User: The target is a RinA family phage transcriptional activator from Bacillota, possibly just one domain of it.

Target sequence: MNYYKATEKFLYNYKPLKISIKNMESELEELEPIGVSAINYENEKTGITYKINKIVENEAIDLISKKELLKDRIEKTKRLVNRIERALETLNDSERKIIEKRYFEAKQWWQIAHAVRYSEFWCREIRKQAVNKIAVSLFGVDVLENDVVAN

Starting minibinder: QSEAILKKIESNLEFAIRILKNFRKYGYNGDDDDDYGYDDDDDDDDDDEALIIFFLRFFADDILELL

Backbone model:
């Protein structure tokens, strides 16, 4: 299994995931209008009133289902982001800066090297160490058990 | 009787599929030389399998709370 590549995908997608949460929260707020239940209950005509009440009931059920789905997506996305953020806590200052510049700010290696005052080669080596630490945090002992030649 | 469990499994599967599709869109920086896959099969199955296992474990607690 390629835990390293999988970890890089989490890192590249960290900012899009955070933005997605904000977008979904805005969408959820638009689905909660004031006065949704302002239906006139004084009309007690048997046939037409029954059909109208059934249509309104179905629309309310649809709205509740849409809100529930969206809340579930928000919660799961937040849990995923929190897992990534906790994994980043395992990094030292140099590792953290290099990961942020490479994966979150999309900097090129020459730009990162100038910012942290290391060679490009050393920046890439620090990045590899950081990604491996994040992989252990995200995937746990599976990374260690599947590493036939650990170093 | 297990309709709540099935609904949770379906919701978790839909979420995982959606995330994996997004990961295909945002996965590469054009100047990264050190992990060039001249082997196309390195990017196909190996990381997808790891991601699938991650999400199975990521959602396991949701299922256990229903029990």
């Amino acid at each position: 299994m390629n835990y390293y590549k999988a970890t890089e995908k989490f890192l590249y997608n960290y900012k899009p995931l955070k933005i997605s949460i904000k977008n979904m929260e805005s969408e959820l707020e638009e689905l909660e209008p004031i006065g949704v239940s302002a239906i006139n209950y004084e009309n007690e005509k048997t046939g037409i009133t029954y059909k109208i009440n059934k249509i309104v009931e179905n629309e309310a059920i649809d709205l509740i289902s849409k809100k529930e789905l969206l809340k579930d997506r928000i919660e799961k996305t937040k849990r995923l982001v929190n897992r990534i953020e906790r994994a980043l806590e395992t990094l030292n200052d140099s590792e953290r800066k290099i990961i942020e510049k490479r994966y979150f700010e999309a900097k090129q290696w020459w730009q990162i090297a100038h910012a942290v005052r290391y060679s490009e080669f050393w920046c890439r080596e620090i990045r590899k160490q950081a990604v491996n630490k994040i992989a252990v945090s995200l995937f746990g002992v599976d990374v260690l058990e599947n590493d036939v030649v650990a170093n | 009787q297990s309709e709540a469990i099935l609904k949770k499994i379906e919701s978790n599967l839909e979420f995982a599929i959606r995330i994996l599709k997004n990961f295909r869109k945002y996965g590469y920086n054009g100047d990264d030389d050190d992990d060039y896959g001249y082997d196309d099969d390195d990017d196909d199955d190996d990381d997808d399998e790891a991601l699938i296992i991650f999400f199975l474990r990521f959602f396991a607690d949701d299922i256990l709370e229903l029990l």

Model: Every structure and binding effect here is computed by prediction, not measured.

User: The binder's Glu49 rests against target Met1, Leu51 against target Ala6 and Phe10, and Phe55 against target Leu80. Does E49Q/L51V/F55L make it less effective at binding?

Model: No, more effective, by prediction, and this design becomes the incumbent. Gln49 lets go of Met1, while Val51 and Leu55 keep their predecessors' partners. Binder Asp48 gains a salt bridge to target Lys9. Smaller hydrophobic side chains may let the second helix sit better, though no single swap can claim the credit.

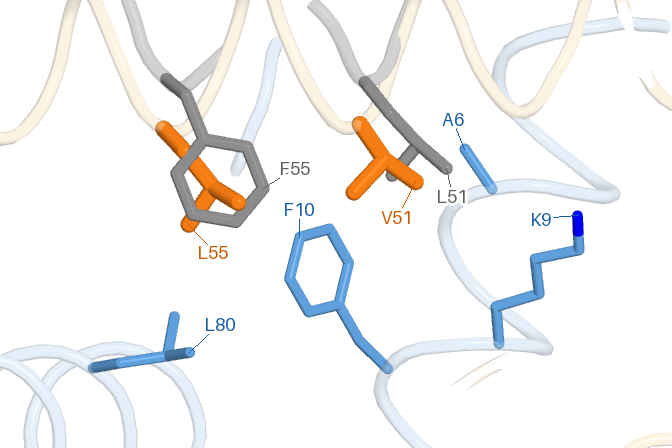
L51V and F55L near target Ala6, Lys9, Phe10 and Leu80, with old side chains gray, new ones orange and target residues blue. Each close-up shows one of several predicted models, with close polar atoms joined by dashes; the text follows the consensus of the predictions, so the two can differ.

User: In the incumbent, Glu14 pairs with target Arg73, Asp33 grazes target Arg124, and Val51 meets target Ala6 and Phe10. Does E14H/D33H/V51F weaken or strengthen binding?

Model: It greatly weakens predicted binding. Neither histidine holds on to the target, and Phe51 has the same partners as valine. The lost salt bridge or crowding by the larger ring could be responsible.

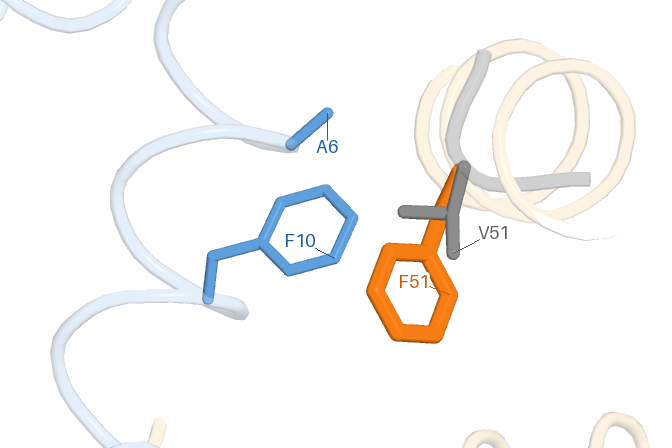
V51F beside target Ala6 and Phe10.

User: Binder Gly30 and Asp43 have no lasting partners, and Asp46 touches target Asn2. Would G30Y/D43A/D46E be a step backward?

Model: No, the prediction is more like standing still, so the incumbent stays. Tyr30 and Ala43 find no partners either, while the longer Glu46 reaches target Met1 as well as Asn2, apparently to little effect.

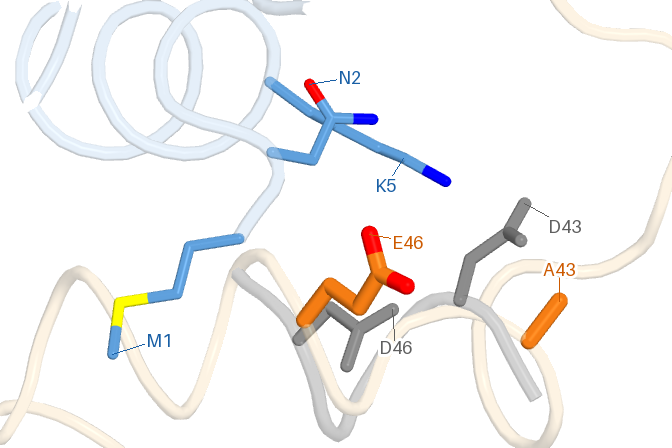
D46E and D43A near target Met1, Asn2 and Lys5.

User: Binder Phe15 lies against target Lys76 and Thr77, Tyr28 brushes target Tyr12, and Phe54 nestles among target Phe10, Leu138 and Phe139. Weaker or stronger with F15L/Y28V/F54P?

Model: Far weaker, as modelled, and the binder shifts on the target. Leu15 meets target Arg73 and Lys76, Val28 is disengaged, and Pro54 keeps only Phe139. Proline is my main suspect, since it removes an aromatic ring from a hydrophobic patch and tends to disrupt helices, but it is not tested alone.

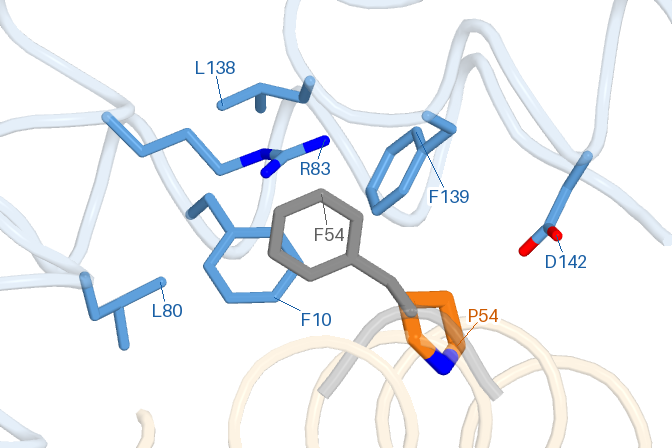
F54P with target Phe10, Leu138, Phe139 and their neighbors.

User: Take the binder's unpartnered Gly30 alone. Would G30Y hurt its grip?

Model: No, binding is expected to hold steady. Tyr30 forms no lasting contact, so this loop position probably gives the ring nothing to settle against.

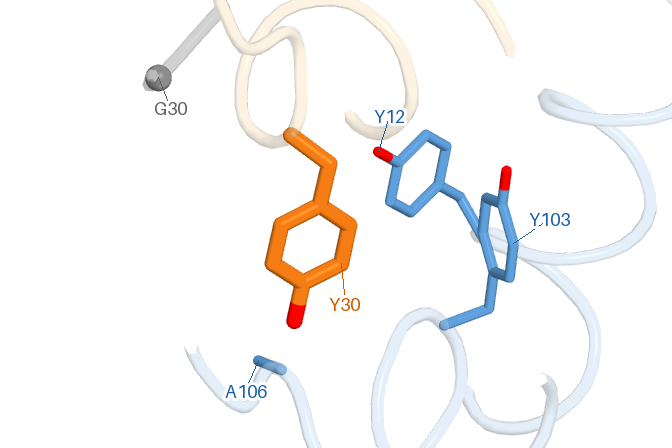
G30Y near target Tyr12, Tyr103 and Ala106, with the old binder overlaid on the new pose.

User: Binder Asn12 hydrogen-bonds to target Lys76, Phe23 contacts target Lys9, Phe10, Asn13 and Leu17, and Asp34 pairs with target Arg127. Is N12F/F23Y/D34E neutral?

Model: No, it is predicted to be detrimental. Phe12 lies along target Arg73, Lys76 and Thr77 without the hydrogen bond. Tyr23 leaves its patch for target Tyr12, and Glu34 only skims target Lys128. The added hydroxyl may suit that partly hydrophobic patch poorly, although the lost polar links could also matter.

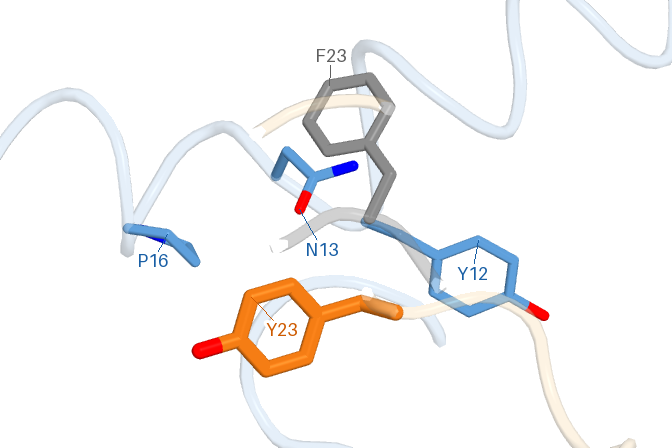
F23Y near target Tyr12, Asn13 and Pro16, with the old binder overlaid on the new pose.

User: Binder Asp46 touches target Asn2. Does D46E by itself make the binder less effective?

Model: No, it is computed to be equally effective. Glu46 again adds target Met1. It keeps the same charge, and the extra reach at the target's N-terminus seems unimportant.

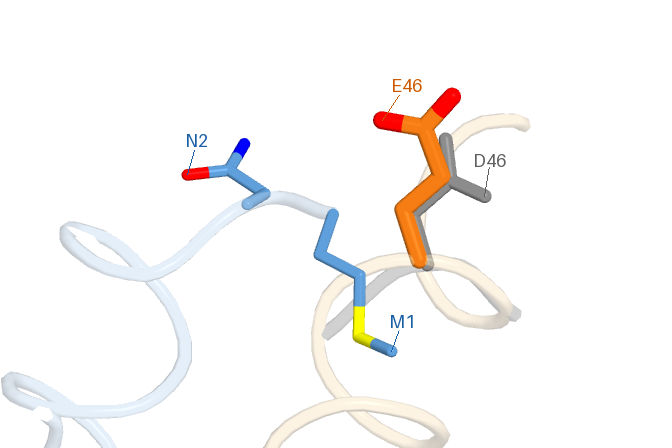
D46E beside target Met1 and Asn2.

User: Besides Asp46 on target Asn2 and Phe54 on target Phe10, Leu138 and Phe139, the binder has Phe58 against target Arg79 and Arg83, with a backbone hydrogen bond to Arg79. Does D46W/F54Y/F58W weaken or strengthen binding?

Model: It weakens binding in the prediction. Trp46 stays by Asn2. Tyr54 hydrogen-bonds to the backbone of Phe139 but loses Phe10. Trp58 gives up Arg79 and contacts target Phe10, Leu80, Arg83 and Leu138. The larger rings may fit this patch less well than the phenylalanines, though their effects are not separated.

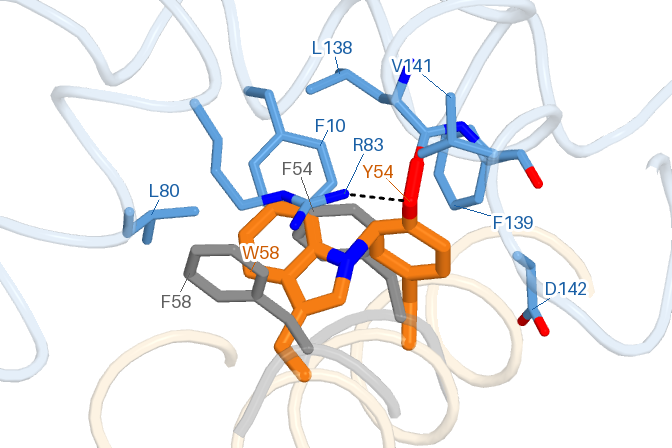
F54Y and F58W with target Phe10, Leu80, Arg83, Leu138 and Phe139.

User: Binder Asp34 forms a salt bridge with target Arg127. Would D34I be a step backward?

Model: No, predicted binding stays about level. Ile34 has no partner and binder Asp31 loses some contacts, but binder Asp33 takes over Arg127. Neighboring aspartates in this loop can probably cover for one another.

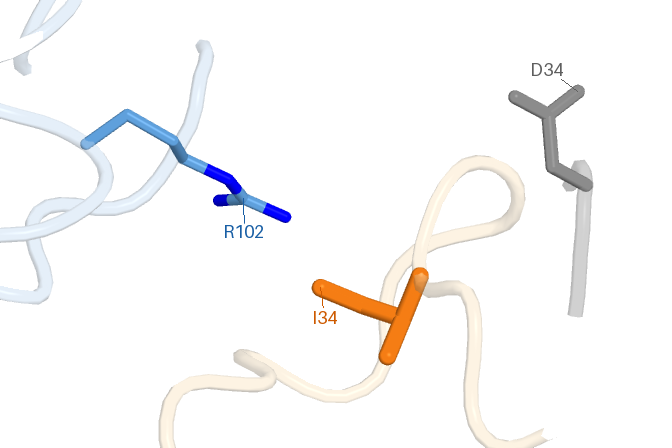
D34I with target Arg102, the old binder overlaid on the new pose.

User: Binder Tyr26 leans on target Asn13 and Pro16. Weaker or stronger with Y26N?

Model: Stronger, by prediction, making this the new incumbent. Asn26 gives up Pro16 but hydrogen-bonds to Asn13, as the backbone of binder Phe23 now does too. A small amide plausibly suits that polar partner better than a bulky ring. Farther away, binder Lys8 gains a salt bridge to target Asp72, while binder Ser11 and Glu14 lose their polar links.

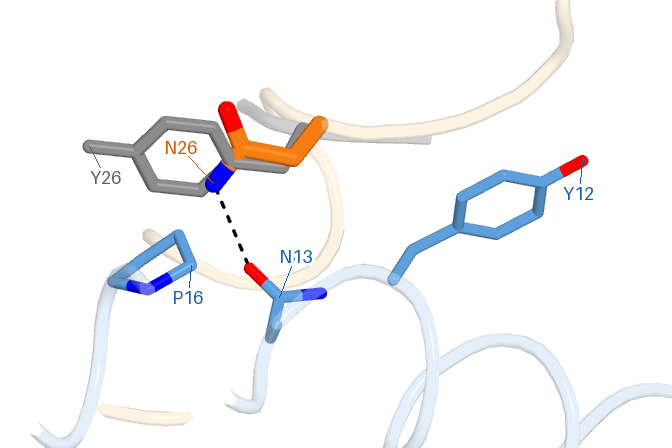
Y26N beside target Tyr12, Asn13 and Pro16.

User: Now binder Phe23 contacts target Lys9, Phe10, Asn13 and Leu17, Tyr36 is free, and Asp46 touches target Met1 and Asn2. Would F23M/Y36D/D46E hurt the grip?

Model: No, modelled binding holds steady, and the incumbent stays. Met23 retains Phe10 and Asn13, Glu46 retains Met1, and Asp36 sits near the like-charged target Glu8. Methionine may preserve enough of the hydrophobic contact.

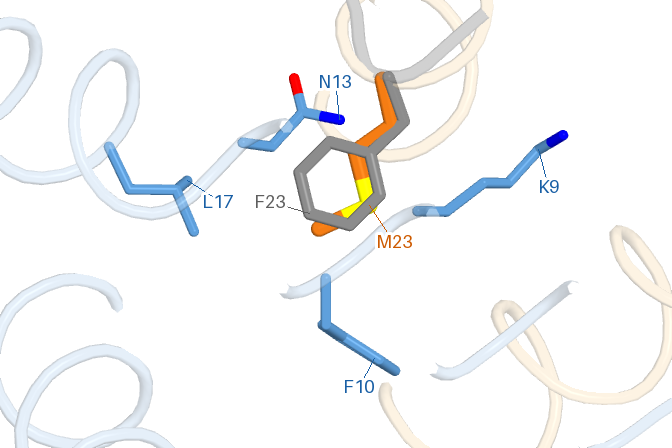
F23M with target Lys9, Phe10, Asn13 and Leu17.

User: Binder Gln49 only grazes target Met1. Is Q49V neutral?

Model: Yes, it is predicted to be neutral. Val49 makes fuller contact with Met1, but a terminal residue is probably too mobile to offer much of an anchor.

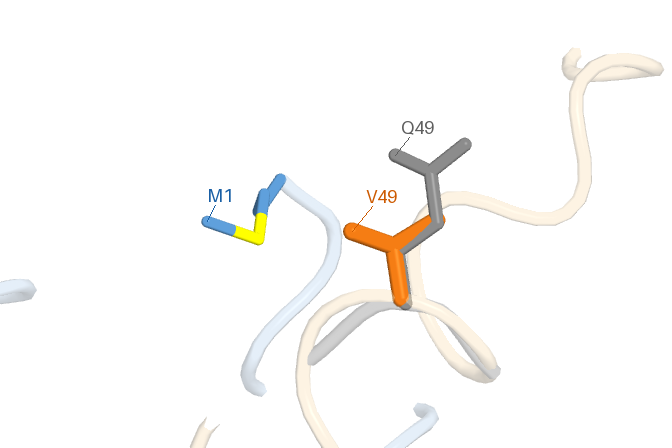
Q49V beside target Met1.

User: Binder Tyr38 has no lasting partner. Does Y38D make the binder less effective?

Model: No, it should be equally effective, according to the prediction. Asp38 just brushes target Lys5, likely too loosely for the opposite charges to help.

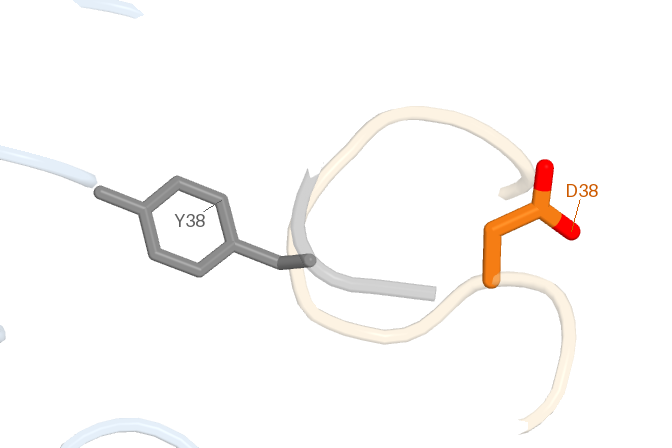
Y38D, with the old binder overlaid on the new pose and no target residue close enough to draw.

User: Back to binder Phe23, against target Lys9, Phe10, Asn13 and Leu17. Does F23M alone weaken or strengthen binding?

Model: Neither, as computed. Met23 loses Lys9 and Leu17 but keeps Phe10 and Asn13, including the backbone hydrogen bond. This suggests that a flexible hydrophobic side chain can replace the ring.

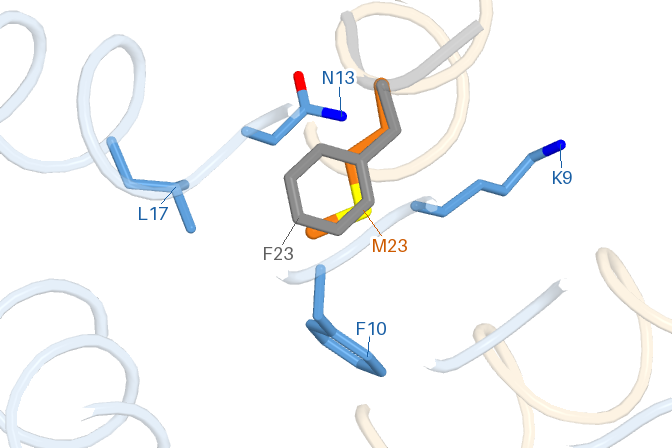
F23M among target Lys9, Phe10, Asn13 and Leu17.

User: Binder Asp44 holds on to nothing in the target. Would D44H be a step backward?

Model: No, the prediction hardly moves. His44 is also unengaged, so this particular loop charge appears dispensable.

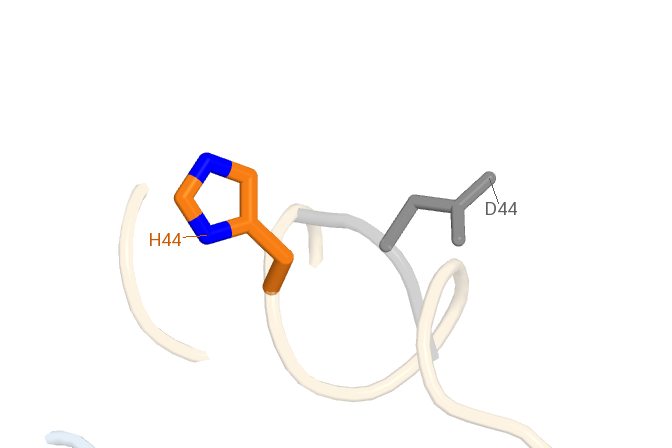
D44H, with no target residue near enough to draw.

User: Binder Asn29 touches target Arg102. Asp31 forms a salt bridge with that arginine and engages target Gln108, Trp109 and Arg124, while Ala50 meets target Met1 and Tyr3. Weaker or stronger with N29Q/D31E/A50I?

Model: Neither, in the prediction. Gln29 disengages and Glu31 only skims Arg102 and Gln108, whereas Ile50 adds target Asn2, Ala6 and Phe139. Gains on the helix might offset losses in the loop, or neither may matter much.

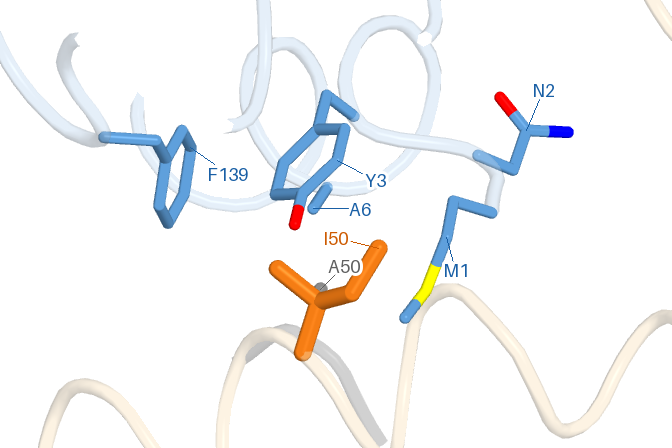
A50I with target Met1, Asn2, Tyr3, Ala6 and Phe139.

User: Binder Asp33 pairs with target Arg124 and Asp61 with target Arg79, while Tyr36 is free. Would D33L/Y36D/D61A hurt the grip?

Model: No, binding is expected to hold. Leu33 and Ala61 lose those salt bridges, and Asp36 touches target Asn151. Exposed ion pairs often contribute little, which may explain the tolerance.

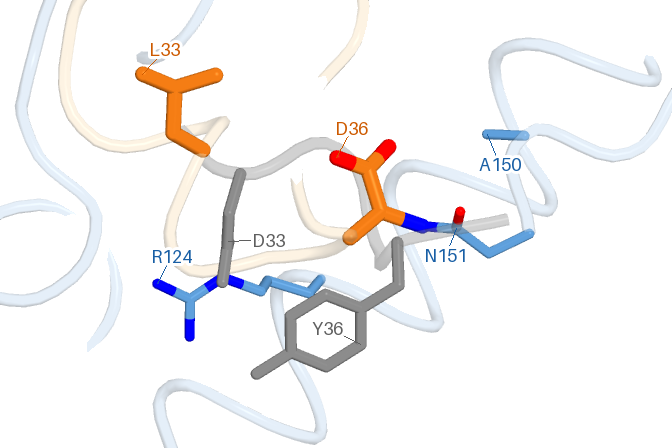
Y36D and D33L near target Arg124, Ala150 and Asn151.

User: Binder Asp44 and Ile63 have no target partners, and Asp46 touches target Met1 and Asn2. Is D44H/D46E/I63V neutral?

Model: Yes, neutral by prediction. His44 and Val63 stay unengaged, and Glu46 keeps only Met1. All of them seem peripheral to binding.

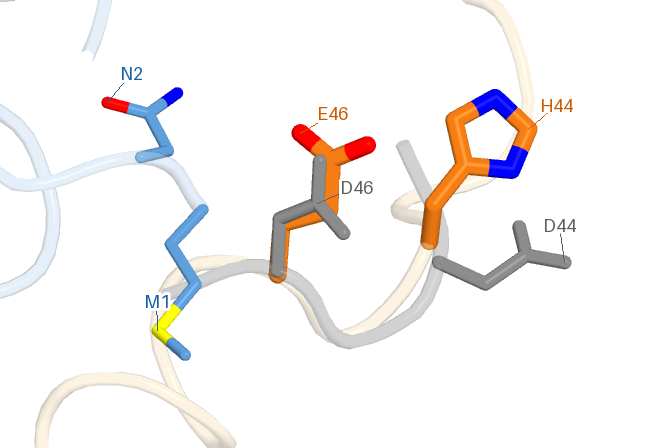
D46E and D44H with target Met1 and Asn2.

User: Which design comes out best, and what does this target want?

Model: The best carries Y26N/E49Q/L51V/F55L. Its modelled interface is confident, and it is predicted to bind far better than the start.

Its sequence: QSEAILKKIESNLEFAIRILKNFRKNGYNGDDDDDYGYDDDDDDDDDDQAVIIFLLRFFADDILELL

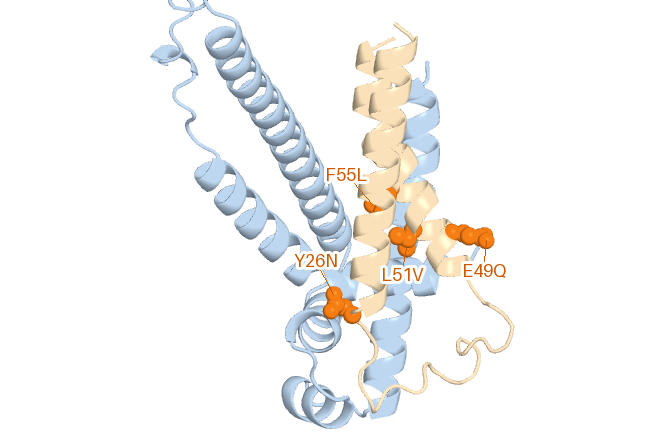
The final complex, with the target pale blue, the binder pale orange and side chains that differ from the start as orange spheres.

The predictions favor a hydrophobic face on the binder's second helix, with compact Val51 and Leu55 beside Phe54 and Phe58, covering target Ala6, Phe10, Leu80, Leu138 and Phe139. They also favor phenylalanine or methionine at binder position 23, against target Phe10, and asparagine at 26 to hydrogen-bond with target Asn13.

On the first helix, the best design keeps Asn12 and Phe15 against target Lys76. Its acidic loop faces target Arg102, Arg124 and Arg127, though individual aspartates there appear replaceable. Swaps at binder positions 30, 38 and 44, or beside the target's N-terminus, offer little predicted gain.

The predictions argue against proline at binder position 54, larger rings at 54 and 58, phenylalanine at 51 and tyrosine at 23, with the caution that each appears only alongside other swaps.